# A minibinder against the BRCT domain of human Pescadillo homolog

Target sequence: KHKKLFEGLKFFLNREVPREALAFIIRSFGGEVSWDKSLCIGATYDVTDSRITHQIVDRPGQQTSVIGRCYVQPQWVFDSVNARLLLPVAEYFS

Starting binder, 66 residues: MSRTQRFKKILFDSAKMIMGKRFDEKKLNRKLKKKFDASEAAPDSDELEAEKMKRQIEDALIEEIN

Computed backbone of the complex, before any changes:
Amino acid sequence: KHKKLFEGLKFFLNREVPREALAFIIRSFGGEVSWDKSLCIGATYDVTDSRITHQIVDRPGQQTSVIGRCYVQPQWVFDSVNARLLLPVAEYFS
Amino acid sequence: MSRTQRFKKILFDSAKMIMGKRFDEKKLNRKLKKKFDASEAAPDSDELEAEKMKRQIEDALIEEIN
């Protein structure tokens, strides 16, 4: 066992998502994760970081403002971990 | 329940989901107790110290998961 599920992925957590569980799970599987520094200390990059690959949002159908960034609901993270596989994002797009 | 205890519960629930049969709550509690000398009650009023403790709990659990 070598490659972690979220290796190379860089996540940003929106305000209304379950941040503590998501951050722990993402880090456990090799991903990077941050949030708005006004919410809690420990943030390491902001939403404007062009390197973000995934933004975790709580509601579908609002914004897709950065080309190449996946906007998905928290359930995508939980389901992908349970499956040990990055699931297709289409049913989790906001 | 203190913020640290609530945070620990969130992480233990997540670790249980991840580890399945490998999850051993007593072992994890012993690891944390050694690290903090029974300090589960970091002062909630000291936000910086509480966040440092939360990160240490997180790191210890990640170490056990990996």

The site centres on target F24, an aromatic side chain on a helix. Binder L11, S14 and A15 meet it from helix 1, and E58, L61, I62 and I65 from helix 3. Beside this largely nonpolar cluster, binder K54 forms a salt bridge with target E20, and binder E58 with target R27. At the edges, binder M17 and I18 reach target N82 and R84, while binder E51 rests against the target's C40 and I41 loop.

All structures and effects on binding described here are computed, not measured in experiments. Each mutant is compared with its template, the best design up to that point.

## Helix 1 and the cluster around target F24

The first mutant swaps S to Y at position 14, I to Y at 18, E to V at 51 and L to W at 61. The predicted loss is large. Binder S14 and L61 originally touch target F24, and binder I18 touches target F29. The added rings may crowd this surface, but the mutant cannot be placed reliably.

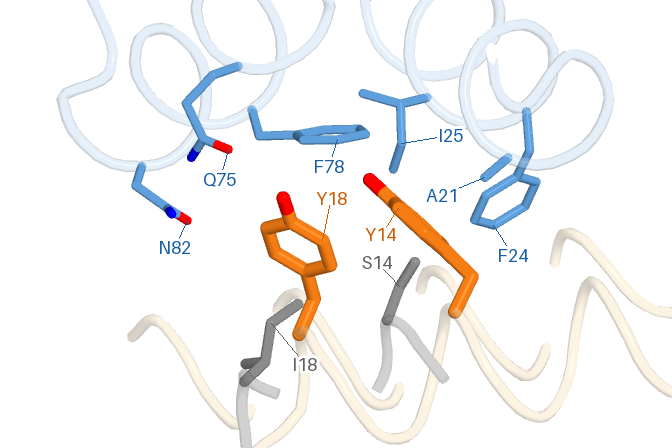
S to Y at 14 and I to Y at 18, with the old binder overlaid on the new pose, old side chains gray, new ones orange, and target A21, F24, I25 and F78 among the residues in blue. The close-ups each come from a single predicted structure, whose polar contacts are dashed; the text counts only contacts that most of the models share.

Swapping S to D at position 14, S to E at 45, L to E at 48 and E to L at 49 also brings a large predicted loss. Of the original residues, only S14 makes firm contact. Burying a carboxylate against target F24 and I25 could be costly, though there is no dependable structure to check.

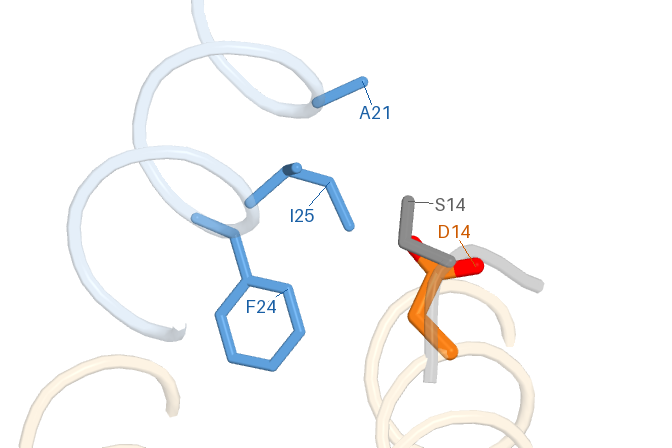
S to D at 14, beside target A21, F24 and I25.

A to V at position 15, M to L at 17, I to T at 18 and I to W at 65 together give a large predicted loss. In the template, A15 and I65 contact target F24, while M17 and I18 cover target I25, F29 and N82. The mutant's placement is too uncertain to show which swap matters.

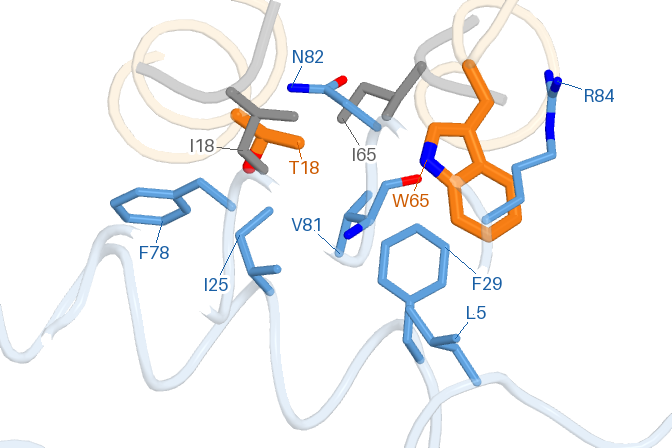
I to T at 18 and I to W at 65 near target L5, I25, F29 and R84, with the old binder overlaid on the new pose.

With L to Q at position 11 and S to A at 14, predicted binding falls sharply. Both original residues lie against target F24. A polar amide may suit that ring less well than leucine does, but no trustworthy pose emerges.

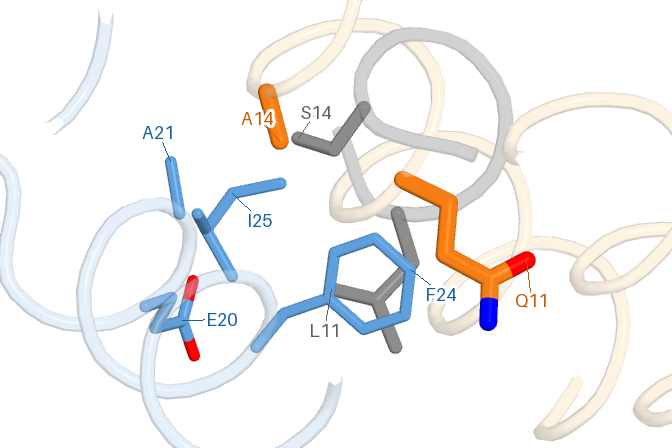
L to Q at 11 and S to A at 14, with target E20, A21, F24 and I25.

Pairing L to M at position 11 with L to E at 48 yields a large predicted gain. Binder M11 keeps the contact with target F24 and extends to target E20, while binder E48 settles against target I41, which the leucine only grazes. Binder I18 also reaches target F24. Flexible methionine may fit around the ring better, although neither swap is tested alone. Both enter the template.

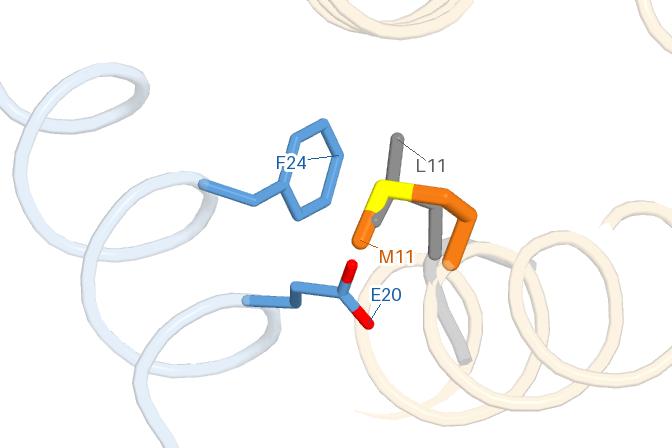
L to M at 11, with target E20 and F24.

The next mutant carries M to I at position 11, A to T at 15 and I to V at 62, for a large predicted loss. The binder sits differently: I11 touches only target F24, T15 has no stable contact, and position 62 trades target F24, R27 and S28 for F29. Branching near the backbone may fit poorly at 11 and 15.

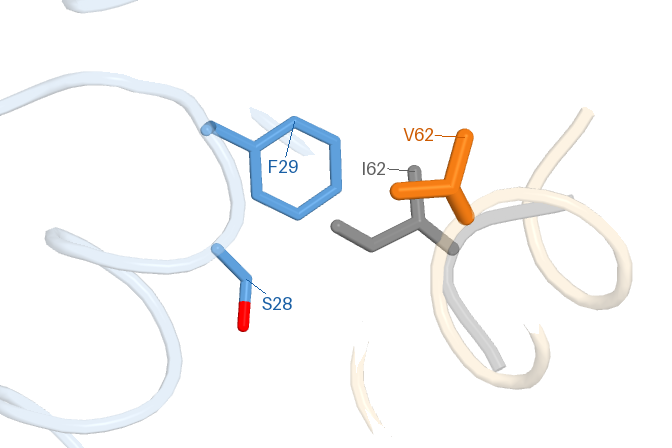
I to V at 62 near target S28 and F29, with the old binder overlaid on the new pose.

## The target helix from E20 to S28

I to M at position 10, E to W at 48 and R to Q at 55 produce a large predicted loss. Template I10 contacts target E20 and A21, and template E48 contacts target I41. Removing the positive charge of binder R55 near target R27 looks favorable, but does not rescue this combination, whose geometry remains unresolved.

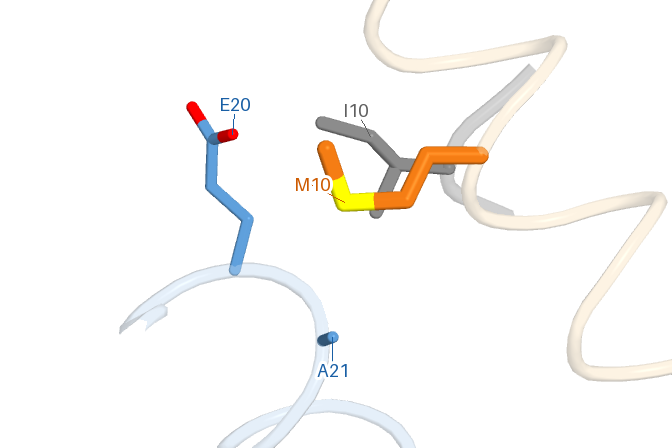
I to M at 10, with target E20 and A21.

Swapping S to A at position 14 and I to V at 65 results in a predicted loss. Both smaller residues keep their partners, including target F24. Elsewhere, binder I10 leaves target E20 and binder I62 leaves target S28, so a subtle shift may be responsible, despite a new hydrogen bond from binder E58 to the target backbone.

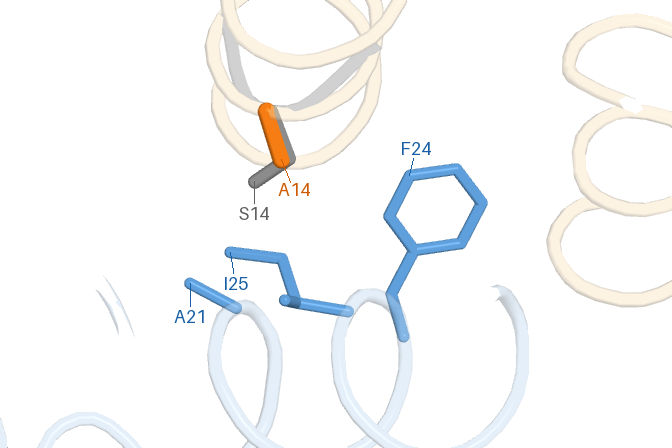
S to A at 14, with target A21, F24 and I25.

M to I at position 11, S to Y at 14, S to L at 39 and A to Q at 50 add up to a predicted loss. The tyrosine extends to target A21 and F78, but binder positions 7, 10 and 11 all stop touching target E20. Its bulk may displace helix 1. Positions 39 and 50 stay off the interface.

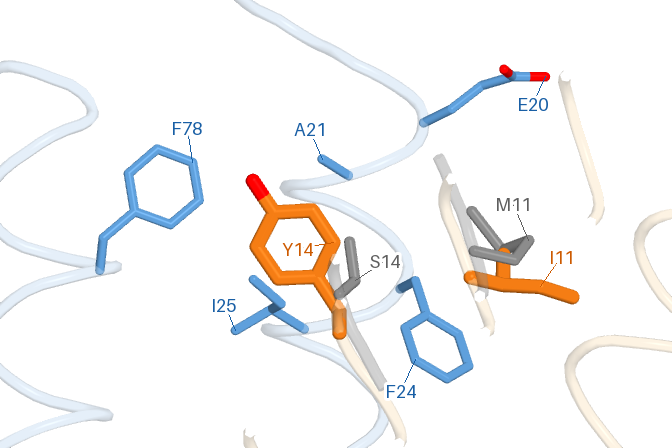
S to Y at 14 and M to I at 11, with target E20, A21, F24, I25 and F78.

E to K at position 25, E to M at 58 and I to V at 65 leave predicted binding about level. Binder position 58 gives up its salt bridge with target R27 and lies along target E20, A23 and F24, so packing may offset the missing charge pair. Binder V65 adds a backbone hydrogen bond to target K1, and binder K25 has no lasting contact. The template is unchanged.

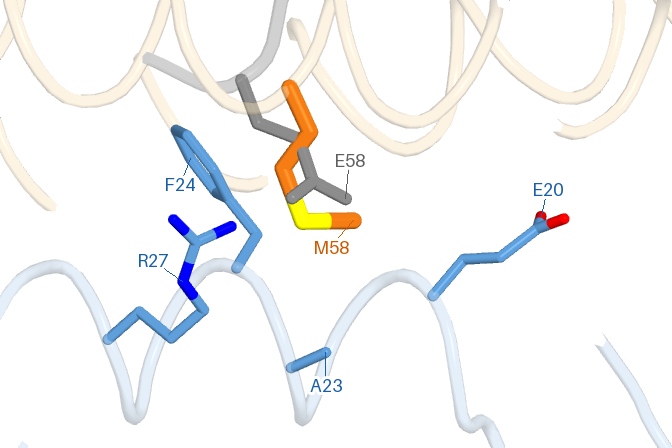
E to M at 58, with target E20, A23, F24 and R27.

## Helix 3 beside target I41 and R27

Combining K to P at position 21, E to L at 47, A to Q at 50 and K to R at 52 gives a predicted gain. Position 47 loses a glancing contact with target I41, position 52 acquires one, and the other two remain off the target. Binder E58 regains packing against target R27, but the contacts do not clearly explain the result. All four swaps carry forward.

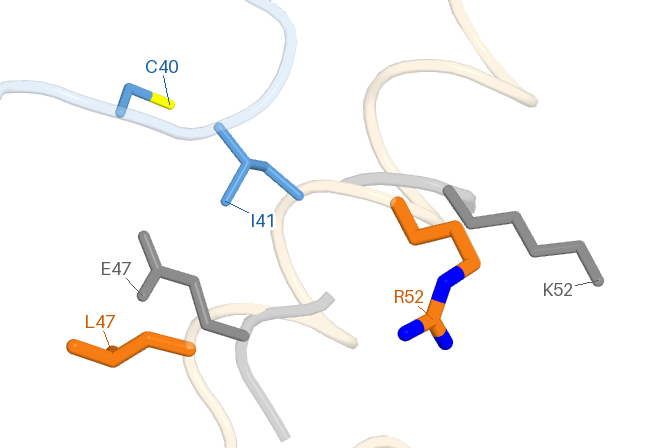
E to L at 47 and K to R at 52, near target C40 and I41.

For S to M at position 14 with E to Y at 58, the predicted loss is large. Binder M14 adds target A21, and binder Y58 hydrogen bonds to target R27 and the nearby backbone. However, target R27 loses its salt bridges to binder positions 58 and 59, along with packing from binder I62. Since methionine at 58 appears tolerated, crowding may matter more than charge alone.

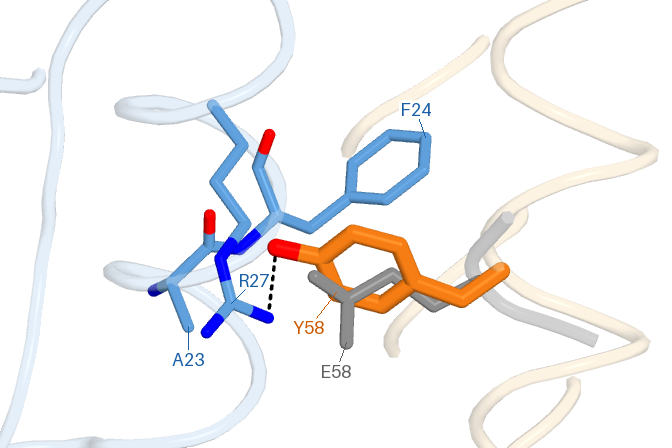
E to Y at 58, with target A23, F24 and R27.

## The binder's C-terminus and the F24 cluster

S to A at position 14, M to I at 53 and I to V at 65 bring a slight predicted gain, and this mutant becomes the template. Binder A14 and V65 retain their positions' contacts, I53 has no steady partner, and binder I10 and M11 release target E20. The same swaps at 14 and 65 give a loss on the earlier template, so I53 or the changed background presumably makes the difference.

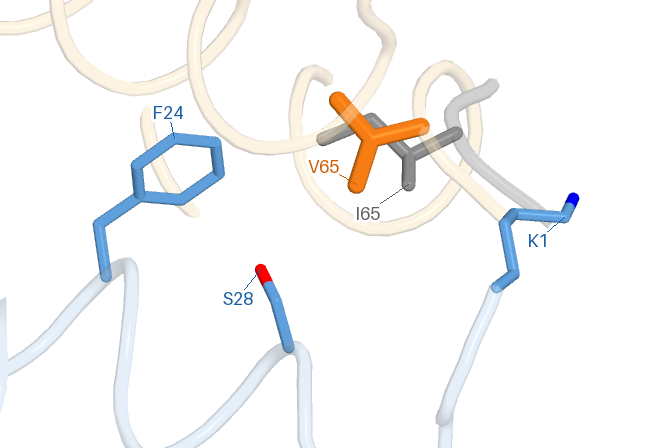
I to V at 65, with target K1, F24 and S28.

M to Y at position 11 and N to Q at 66 lead to a predicted loss. Binder Y11 touches target E20 as well as F24, so reaching E20 is not sufficient. Position 66 exchanges its hydrogen bond with target K1 for bonds to target K3 and S28. Binder E51 loses a salt bridge with target R19, which may contribute.

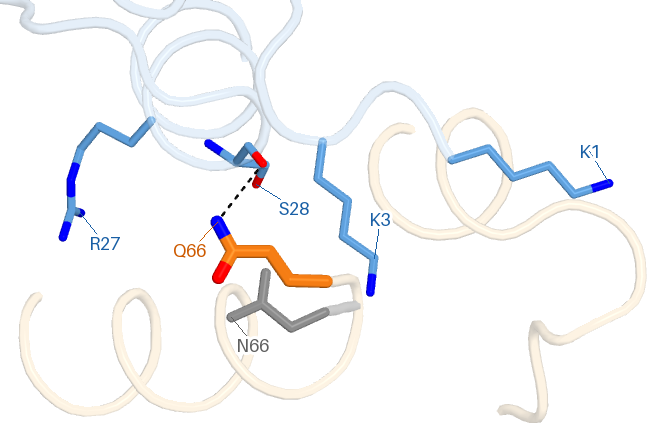
N to Q at 66, with target K1, K3, R27 and S28.

A mutant with N to D at position 29, S to E at 45, Q to E at 56 and V to I at 65 shows a predicted loss. The new acids make no stable contact, while binder I65 adds target H2. Binder A15 leaves target F24, and binder E51 no longer pairs with target R19. Either the extra negative charge or altered seating could be responsible.

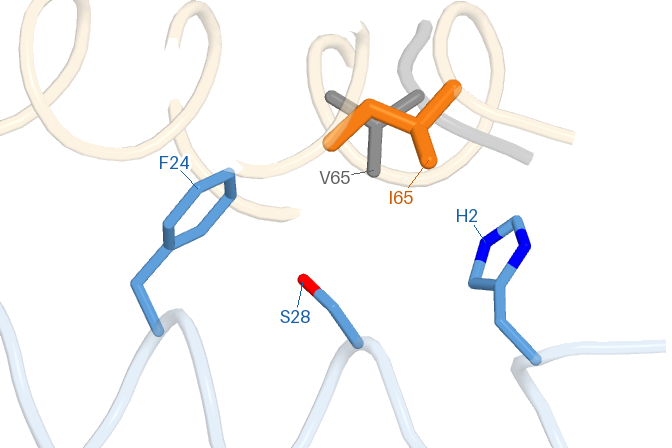
V to I at 65, with target H2, F24 and S28.

Swapping M to L at position 11, L to E at 47 and V to I at 65 restores starting residues, at a predicted loss. Positions 11 and 65 still meet target F24, and binder E47 contacts target I41. Yet binder A15 separates from target F24 and binder M17 from target V81 and N82, suggesting a poorer fit for helix 1.

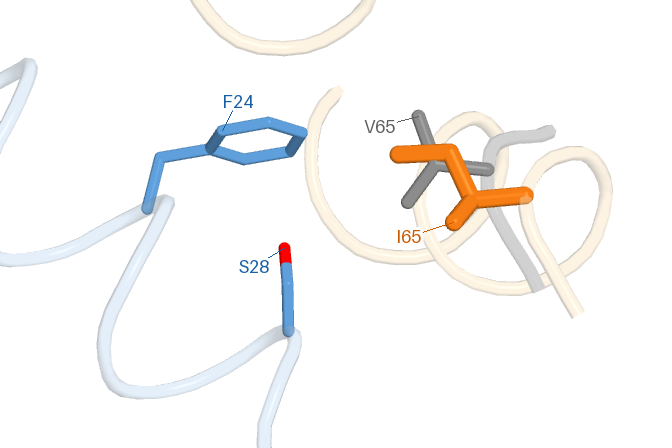
V to I at 65, with target F24 and S28.

## The whole interface

The best design carries M11, A14, P21, L47, E48, Q50, R52, I53 and V65, a large predicted gain over the start.

Its sequence: MSRTQRFKKIMFDAAKMIMGPRFDEKKLNRKLKKKFDASEAAPDSDLEEQERIKRQIEDALIEEVN

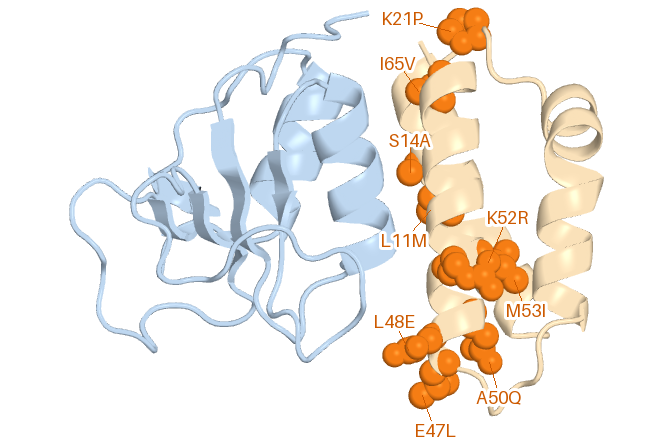
The final complex, with the target pale blue, the binder pale orange and side chains that differ from the start as orange spheres.

The predictions favor a close, nonpolar enclosure of target F24: methionine at binder position 11, small residues at 14 and 15, and aliphatic side chains at 18, 61, 62 and 65. Alongside it, binder F7 and I10 cover target E20 and A21, and binder M17 covers target V81 and N82.

At the rim, the favored design pairs binder E51 with target R19, binder K54 with target E20, and binder E58 and D59 with target R27, though the charge at 58 appears replaceable. Binder E48 rests on target I41.

The predictions disfavor mutants with bulky or acidic residues at 14, added aromatics around target F24, or branched residues at 11 and 15. Every mutant combines several swaps, so these preferences for individual positions remain inferences.